Side-chain replacements in a minibinder against profilin

Our target is profilin from Ciliophora.

Target sequence: MVEGLARLGDELTKMNEWAKAVIFDHEGRVIASKGFNVDTKELTPYIHCLESRDVTIGSGFVLNKQHFDVHRFHPPLVYGRRGGPDEGEGIAICQALRDGSPVFGLITYELPILSARAVPQLIDFCRKHIGTVEIPAPN

Starting binder sequence: NNMTKEEYIDYFDKIDKKTIKNIKEILKELKEAGVSKEDLKRIRSALDDGFEDMQYAQLKFVAYMPD

Predicted structure:
């Protein structure tokens, strides 16, 4: 159990532009969720998704029994989509480090919300409520 | 520049939506003009690569802004 995260459920309800959300730790324990019934067996690949670009892009993601293609791999971020670019649903995961321990924010978003809005929101959420998120500096 | 972080996110979102629309229109026009499937695939891949690079640059910019 990650200490100090009791309010994440309330904070998730404020994120009106996210269709589904789940916050979980490095053991796959759900800390908070929104918008669907979480199948914790689906979370295991997400815990390891930053370990190999080729494996993650090749396999894609499954959430709520739906398959998403992965097409952006920028650790600590991975994101993609199901359906076409002008339909369907986006998905994004962000790893935060809380006292050195991984805690993940995983969200989906539906049109008209695209990654240009949803991914910065996810980074900010993770930084504000969970832990550190280190994005490589611009050159 | 006095734009807030949220204003930049809105701006980049508008740019991304316009870019997606323009790419879709261009690819449709090329297909109707008889460009081969092989050439369309290469063109789409090059456009997607450039768009990804721009999106990541935008994301990094926003990620380094103060709240």
């Amino acid at each position: 159990m990650v200490e100090g995260l009791a309010r994440l459920g309330d904070e998730l309800t404020k994120m009106n532009e996210w269709a589904k959300a789940v916050i979980f730790d490095h053991e796959g324990r759900v800390i908070a969720s929104k918008g669907f019934n979480v199948d914790t067996k689906e979370l295991t690949p997400y815990i390891h998704c930053l370990e190999s670009r080729d494996v993650t892009i090749g396999s894609g993601f499954v959430l709520n029994k739906q398959h998403f293609d992965v097409h952006r791999f920028h650790p600590p971020l991975v994101y993609g989509r199901r359906g076409g670019p002008d339909e369907g649903e986006g998905i994004a995961i962000c790893q935060a480090l809380r006292d050195g321990s991984p805690v993940f924010g995983l969200i989906t978003y539906e049109l008209p919300i695209l990654s240009a809005r949803a991914v910065p929101q996810l980074i900010d959420f993770c930084r504000k409520h969970i832990g550190t998120v280190e994005i490589p500096a611009p050159n | 520049n006095n734009m807030t972080k949220e204003e930049y996110i809105d701006y980049f979102d508008k740019i991304d939506k316009k870019t997606i629309k323009n790419i879709k229109e261009i690819l449709k026009e090329l297909k109707e003009a008889g460009v081969s499937k092989e050439d369309l695939k290469r063109i789409r891949s090059a456009l997607d690569d450039g768009f990804e690079d721009m999106q990541y640059a935008q994301l990094k910019f926003v990620a380094y802004m103060p709240d």

Every structure here is computed, and every verdict on binding is a prediction from the modeled interface, not a measurement.

We begin with Y8M+D48Y+K60V. The binder's Tyr8 has no settled contact with profilin, Asp48 grazes the target's Arg72, and Lys60 rests on its Pro136 and Pro138. This mutant is predicted to bind more tightly than the starting design, and it becomes our parent sequence, the one we build on. Met8 still has no settled contact, Tyr48 lies against profilin's Pro85, and Val60 keeps Pro138. Aromatic and aliphatic side chains plausibly suit these prolines, but we cannot credit any single replacement.

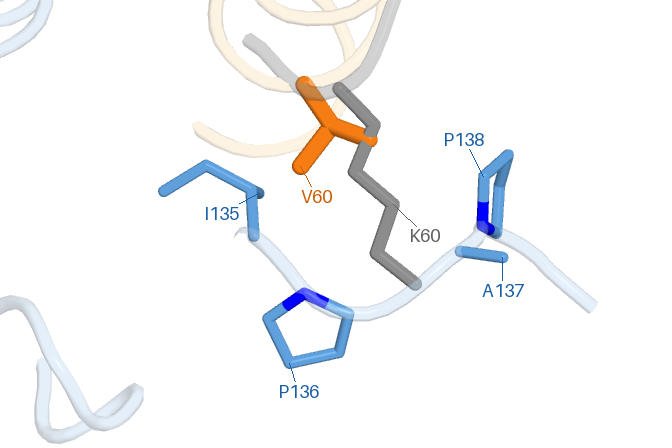
K60V beside profilin's Ile135 to Pro138, with the old side chain gray, the new one orange and target residues blue. In every panel, a dashed line is a polar contact in that particular model; some don't hold up in repeat predictions, and the text doesn't count them.

Next comes L59Y, at a leucine nestled against the target's Tyr79, Val119 and Pro120. Versus the parent sequence, this mutant is predicted to be the weaker binder, so we leave it. Tyr59 keeps those neighbors and hydrogen-bonds to profilin's Ser115, but the binder's Lys17 loses the target's Pro112. A larger, more polar side chain may shift how the binder sits.

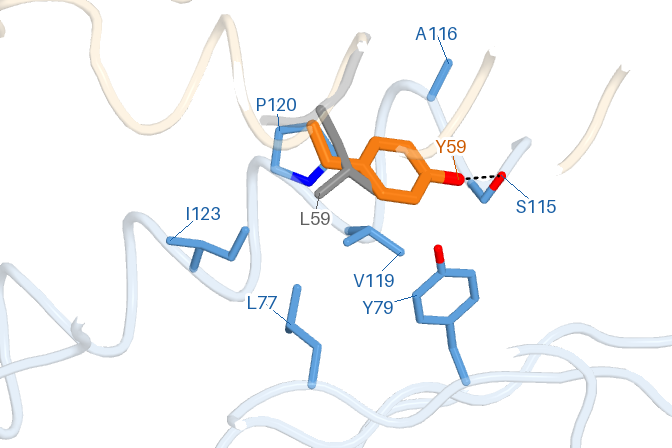
L59Y among profilin's Tyr79, Ser115, Val119 and Pro120.

Now take E52A+Q58N+V60M. The binder's Glu52 hydrogen-bonds to the target's His71 and forms a salt bridge with its Arg72, while Gln58 brushes profilin's Ala116 and Val60 touches its Pro138. Predicted binding is greatly impaired. Ala52 hardly reaches the target, Asn58 has no stable partner, and Met60 moves to profilin's Ile135. Losing the acid beside Arg72 is a likely cause, though the replacements are not separated here.

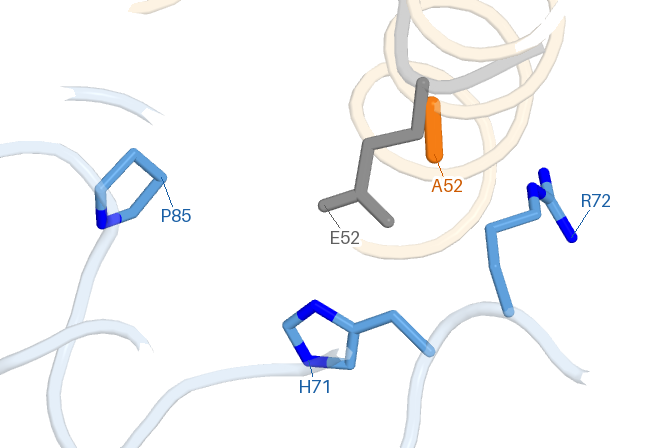
E52A with profilin's His71, Arg72 and Pro85.

D53Q replaces an aspartate that also forms a salt bridge with the target's Arg72. For modeled binding, this replacement is very harmful. Gln53 only skims the arginine. Since glutamine is polar but neutral, the negative charge seems to be what counts.

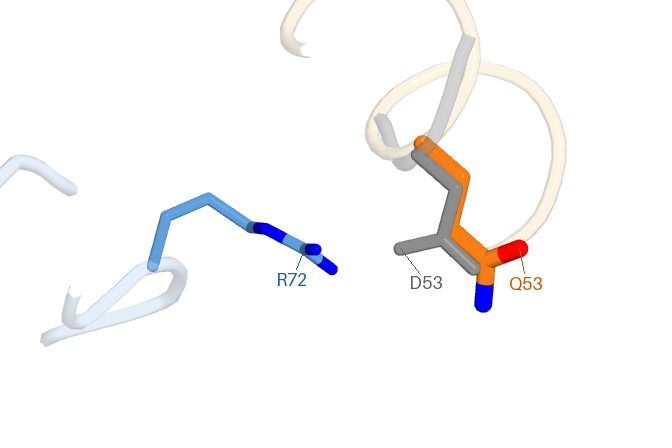
D53Q next to profilin's Arg72.

With F12D we move to the binder's first helix, where Phe12 makes only glancing contact with the target's Ala116. The predicted consequence is greatly weakened binding. Asp12 is just as peripheral, and the salt bridge from the binder's Asp13 to profilin's Arg117 disappears. Direct contacts explain little here; perhaps the phenyl ring supports the binder's own fold.

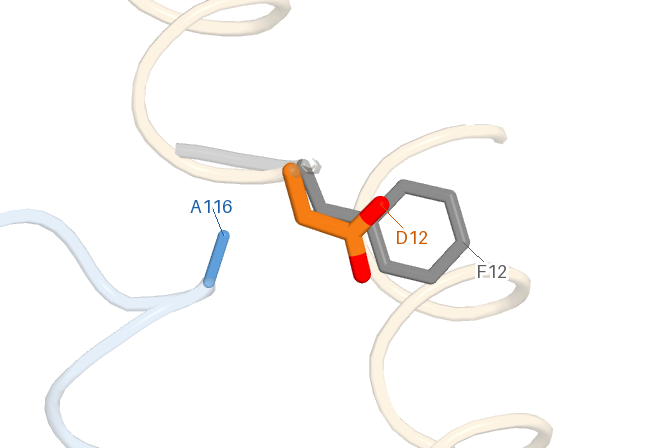
F12D near profilin's Ala116.

Back on the second helix, Q55F replaces a glutamine lying against the target's Ser115 and Ala116. With it in place, the binder is expected to fall far short of the parent sequence. The model cannot place this mutant reliably, so we have no new contacts to read. The ring may simply not fit where glutamine does.

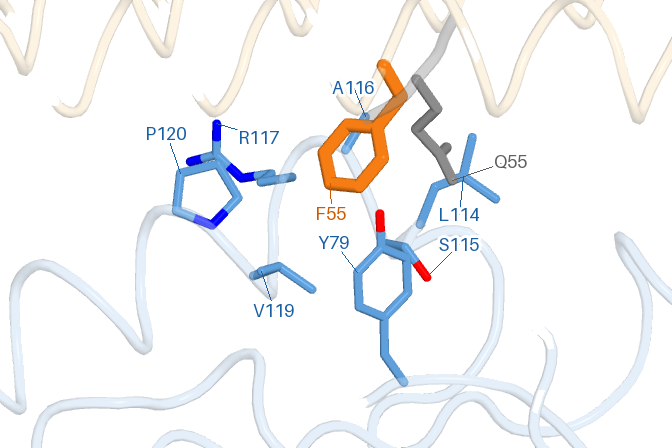
Q55F with profilin's Tyr79, Ser115, Ala116 and their neighbors.

F12S returns us to the binder's Phe12 and its faint contact with the target's Ala116. Taken alone, this replacement is predicted to make binding far looser than in the parent sequence. Ser12 scarcely meets that alanine, and the binder's Asp13 again loses its salt bridge. Serine is uncharged, which points toward the missing ring as the shared problem.

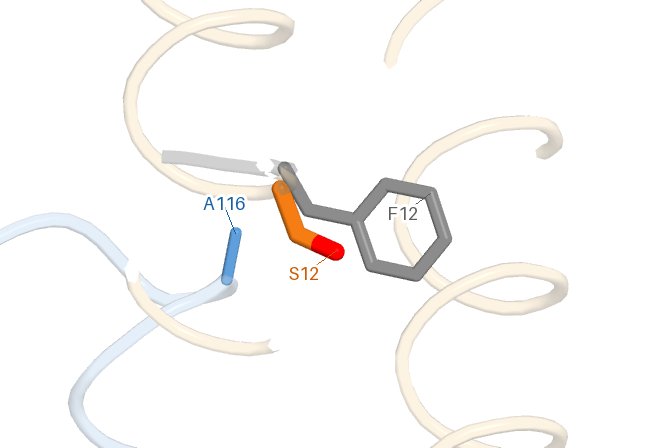
F12S near profilin's Ala116.

Consider E52L+Y56F+A63G. The binder's Glu52 engages the target's His71 and Arg72, Tyr56 leans on its His74 and Tyr79, and Ala63 touches its Ile135 while making a backbone hydrogen bond to its Arg127. Versus the parent sequence, this mutant is predicted to be a much weaker binder. No trustworthy arrangement emerges. Removing the acid could hurt, as could putting flexible glycine in a helix, but we cannot divide the blame.

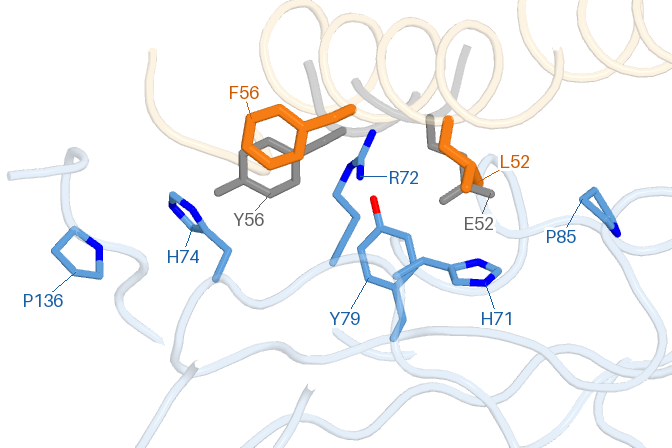
E52L and Y56F with profilin's His71, Arg72, His74 and Tyr79.

F12H puts a different ring in place of the binder's Phe12, at the fringe of the target's Ala116. Computed binding is severely impaired. His12 remains marginal to the interface, and the binder's Asp13 bridge is lost once more. Aspartate, serine and histidine together suggest that this position needs hydrophobic bulk, probably for internal packing.

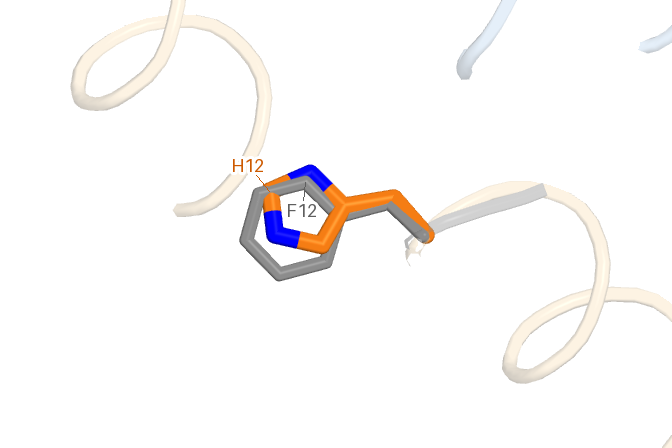
F12H, with no target residue close enough to be drawn.

I20L changes an isoleucine that sits against the target's Leu114. For predicted binding, the replacement is beneficial, and this mutant becomes the parent sequence. Leu20 itself just brushes profilin's Pro85. Elsewhere, the binder's Glu52 settles against the target's Arg72, and its Gln55 gains a hydrogen bond to the backbone of profilin's Ala116, so the benefit may be indirect. The binder's Asp13 bridge goes here too, making its loss a poor explanation for the Phe12 results.

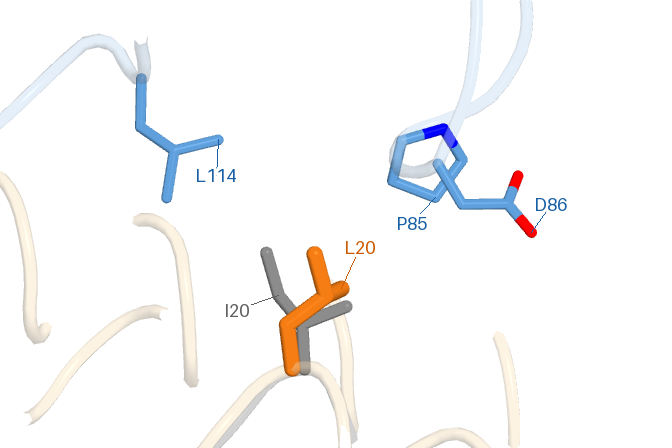
I20L with profilin's Pro85, Asp86 and Leu114.

L59I revisits the leucine on the target's Tyr79, Val119 and Pro120. The expected consequence is strengthened binding, and we carry this mutant forward as the parent sequence. Ile59 holds those contacts and adds profilin's Ala116. Branching nearer the backbone seems to fill this largely nonpolar patch better, without the bulk of tyrosine.

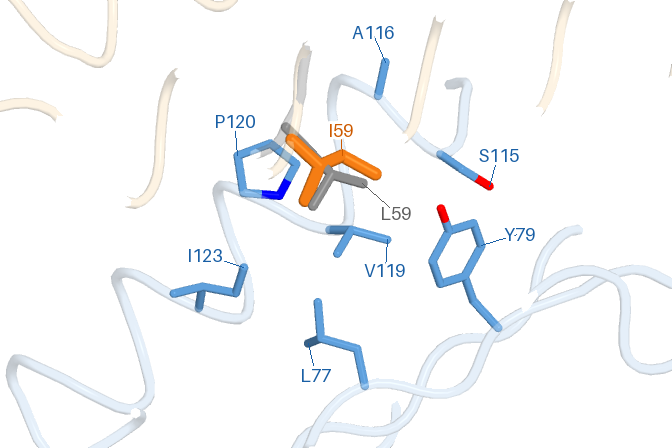
L59I among profilin's Tyr79, Ala116, Val119 and Pro120.

In K24H, the outgoing lysine lies alongside the target's Asp86. With histidine in place, the modeled binder appears to roughly match the parent sequence, which we keep. His24 retains the contact and adds a hydrogen bond to that aspartate. Such a bond may gain little if it merely replaces one to water.

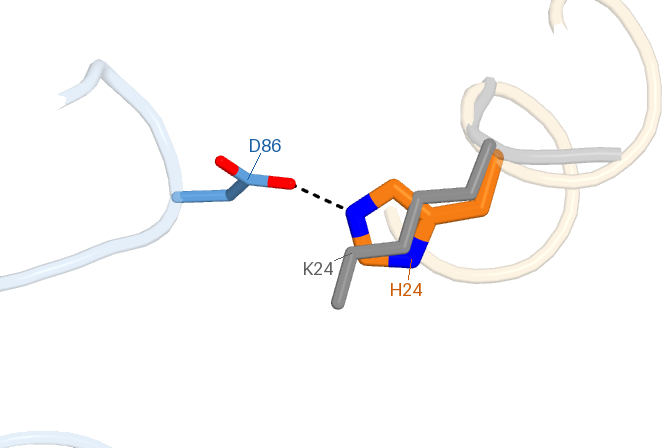
K24H beside profilin's Asp86.

Now we have D16N+Y48F+Y56H. The binder's Asp16 skirts the target's Leu114 and Ala116, Tyr48 covers its Pro85 and hydrogen-bonds to its Asp86, and Tyr56 meets its His74. This mutant is predicted to bind about as tightly as the parent sequence, and is not adopted. Asn16 stays peripheral, Phe48 keeps Pro85 but loses Asp86, and His56 adds a hydrogen bond to profilin's Tyr79. Gains and losses may cancel, or each may be small.

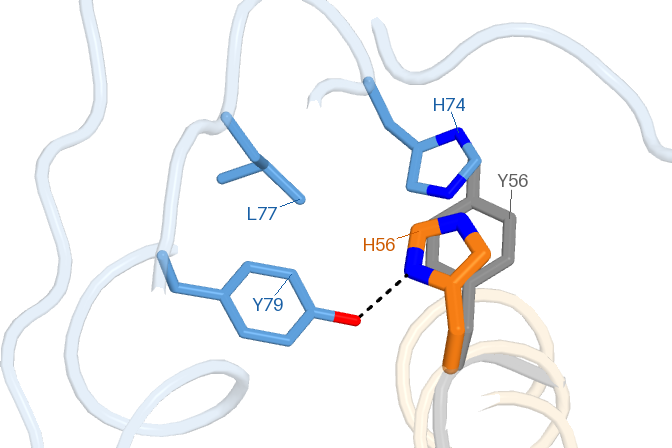
Y56H with profilin's His74, Leu77 and Tyr79.

Q55K replaces the glutamine that now both touches the target's Ala116 and hydrogen-bonds to its backbone. Versus the parent sequence, this mutant is expected to be the weaker binder. Lys55 keeps the contact without the bond, and the binder's Glu52 loses profilin's His71. Taken with the phenylalanine result, this suggests a site suited to a neutral amide.

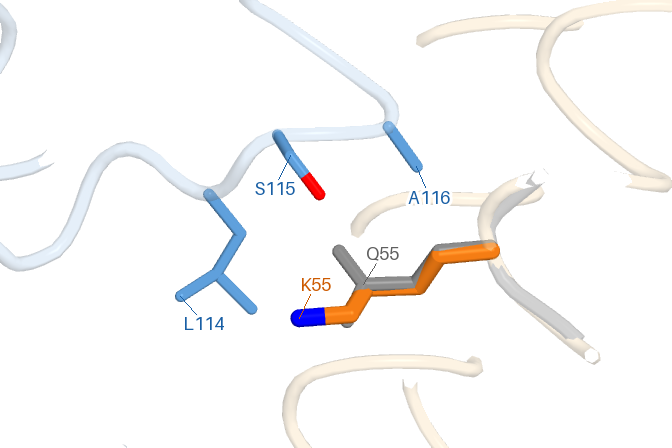
Q55K beside profilin's Leu114, Ser115 and Ala116.

Y64N alters a tyrosine that lies along the target's Ile135, Pro136 and Ala137, hydrogen-bonding to the backbone there. Predicted binding is essentially preserved, and the parent sequence stands. Asn64 touches only Ala137, while the binder's Ala63 picks up profilin's Ile123. The tyrosine's contacts may be worth less than they look.

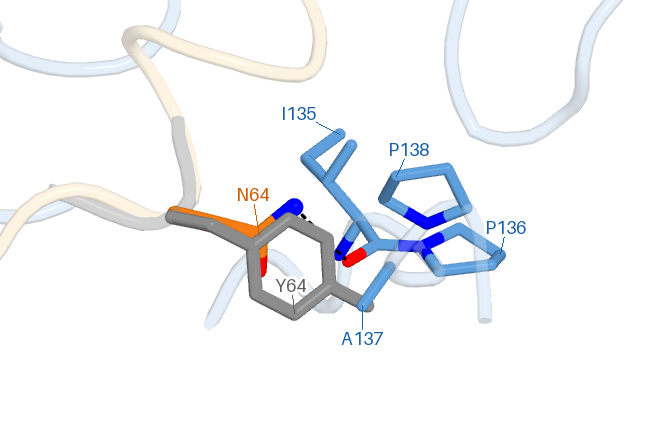
Y64N along profilin's Ile135 to Pro138.

K24N brings us back to the lysine resting on the target's Asp86. For computed binding, this replacement is of little consequence, so the lysine stays. Asn24 hydrogen-bonds to the aspartate, as histidine does. Several polar side chains apparently serve about equally here.

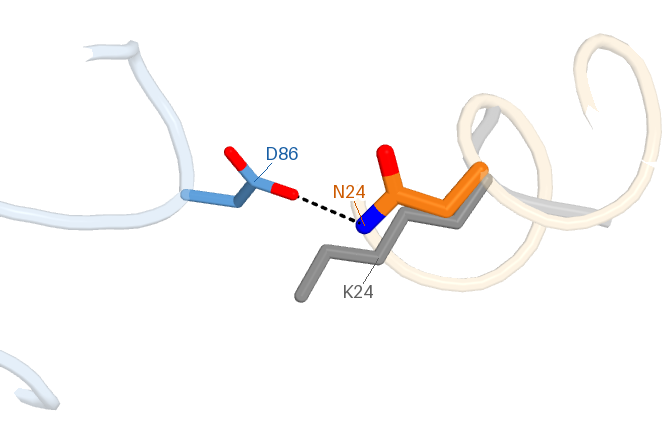
K24N beside profilin's Asp86.

Y64I swaps the tyrosine on the target's Ile135 to Ala137 loop for an aliphatic residue. The predicted consequence is roughly unchanged binding, and we retain the parent sequence. Ile64 makes no lasting contact, though the binder's Val60 now reaches profilin's Ile135. As with asparagine, the tyrosine looks dispensable, perhaps because neighbors compensate.

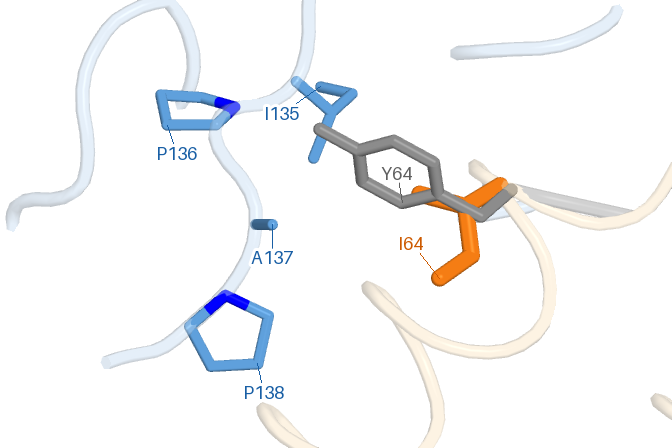
Y64I along profilin's Ile135 to Pro138.

The best design in this series therefore carries Y8M+I20L+D48Y+L59I+K60V. It is predicted to bind far better than the start, with a confidently modeled interface.

Final binder sequence: NNMTKEEMIDYFDKIDKKTLKNIKEILKELKEAGVSKEDLKRIRSALYDGFEDMQYAQIVFVAYMPD

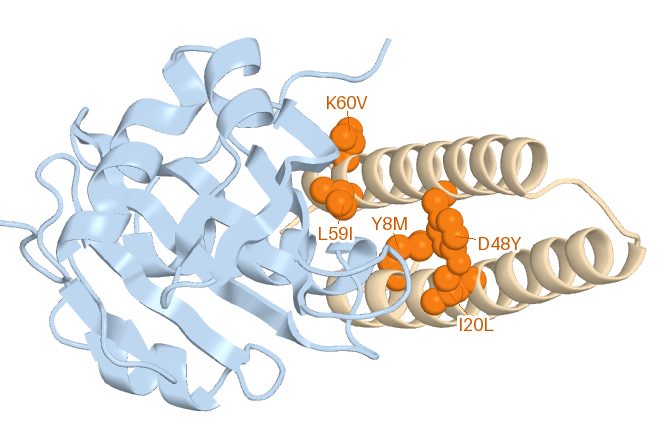
The final complex, with profilin pale blue, the binder pale orange and side chains that differ from the start as orange spheres.

So what does this profilin want from a binder? The predictions favor acids facing its Arg72, supplied by the binder's Asp49, Glu52 and Asp53, with the cleanest evidence for Asp53. They favor glutamine at binder position 55, bonded to the backbone of the target's Ala116, and isoleucine at 59, against its Tyr79, Ala116, Val119 and Pro120. On the binder's first helix they prefer phenylalanine at 12 and leucine at 20, although neither makes much direct contact.

An aromatic residue at binder position 48 and valine at 60 appear to suit the target's loop prolines, though that evidence comes from combined replacements. Binder positions 24 and 64 tolerate the alternatives tried. What the predictions tell us to avoid is neutralizing the acids around the target's Arg72 and, in the binder, placing a polar residue at 12, phenylalanine or lysine at 55, or tyrosine at 59.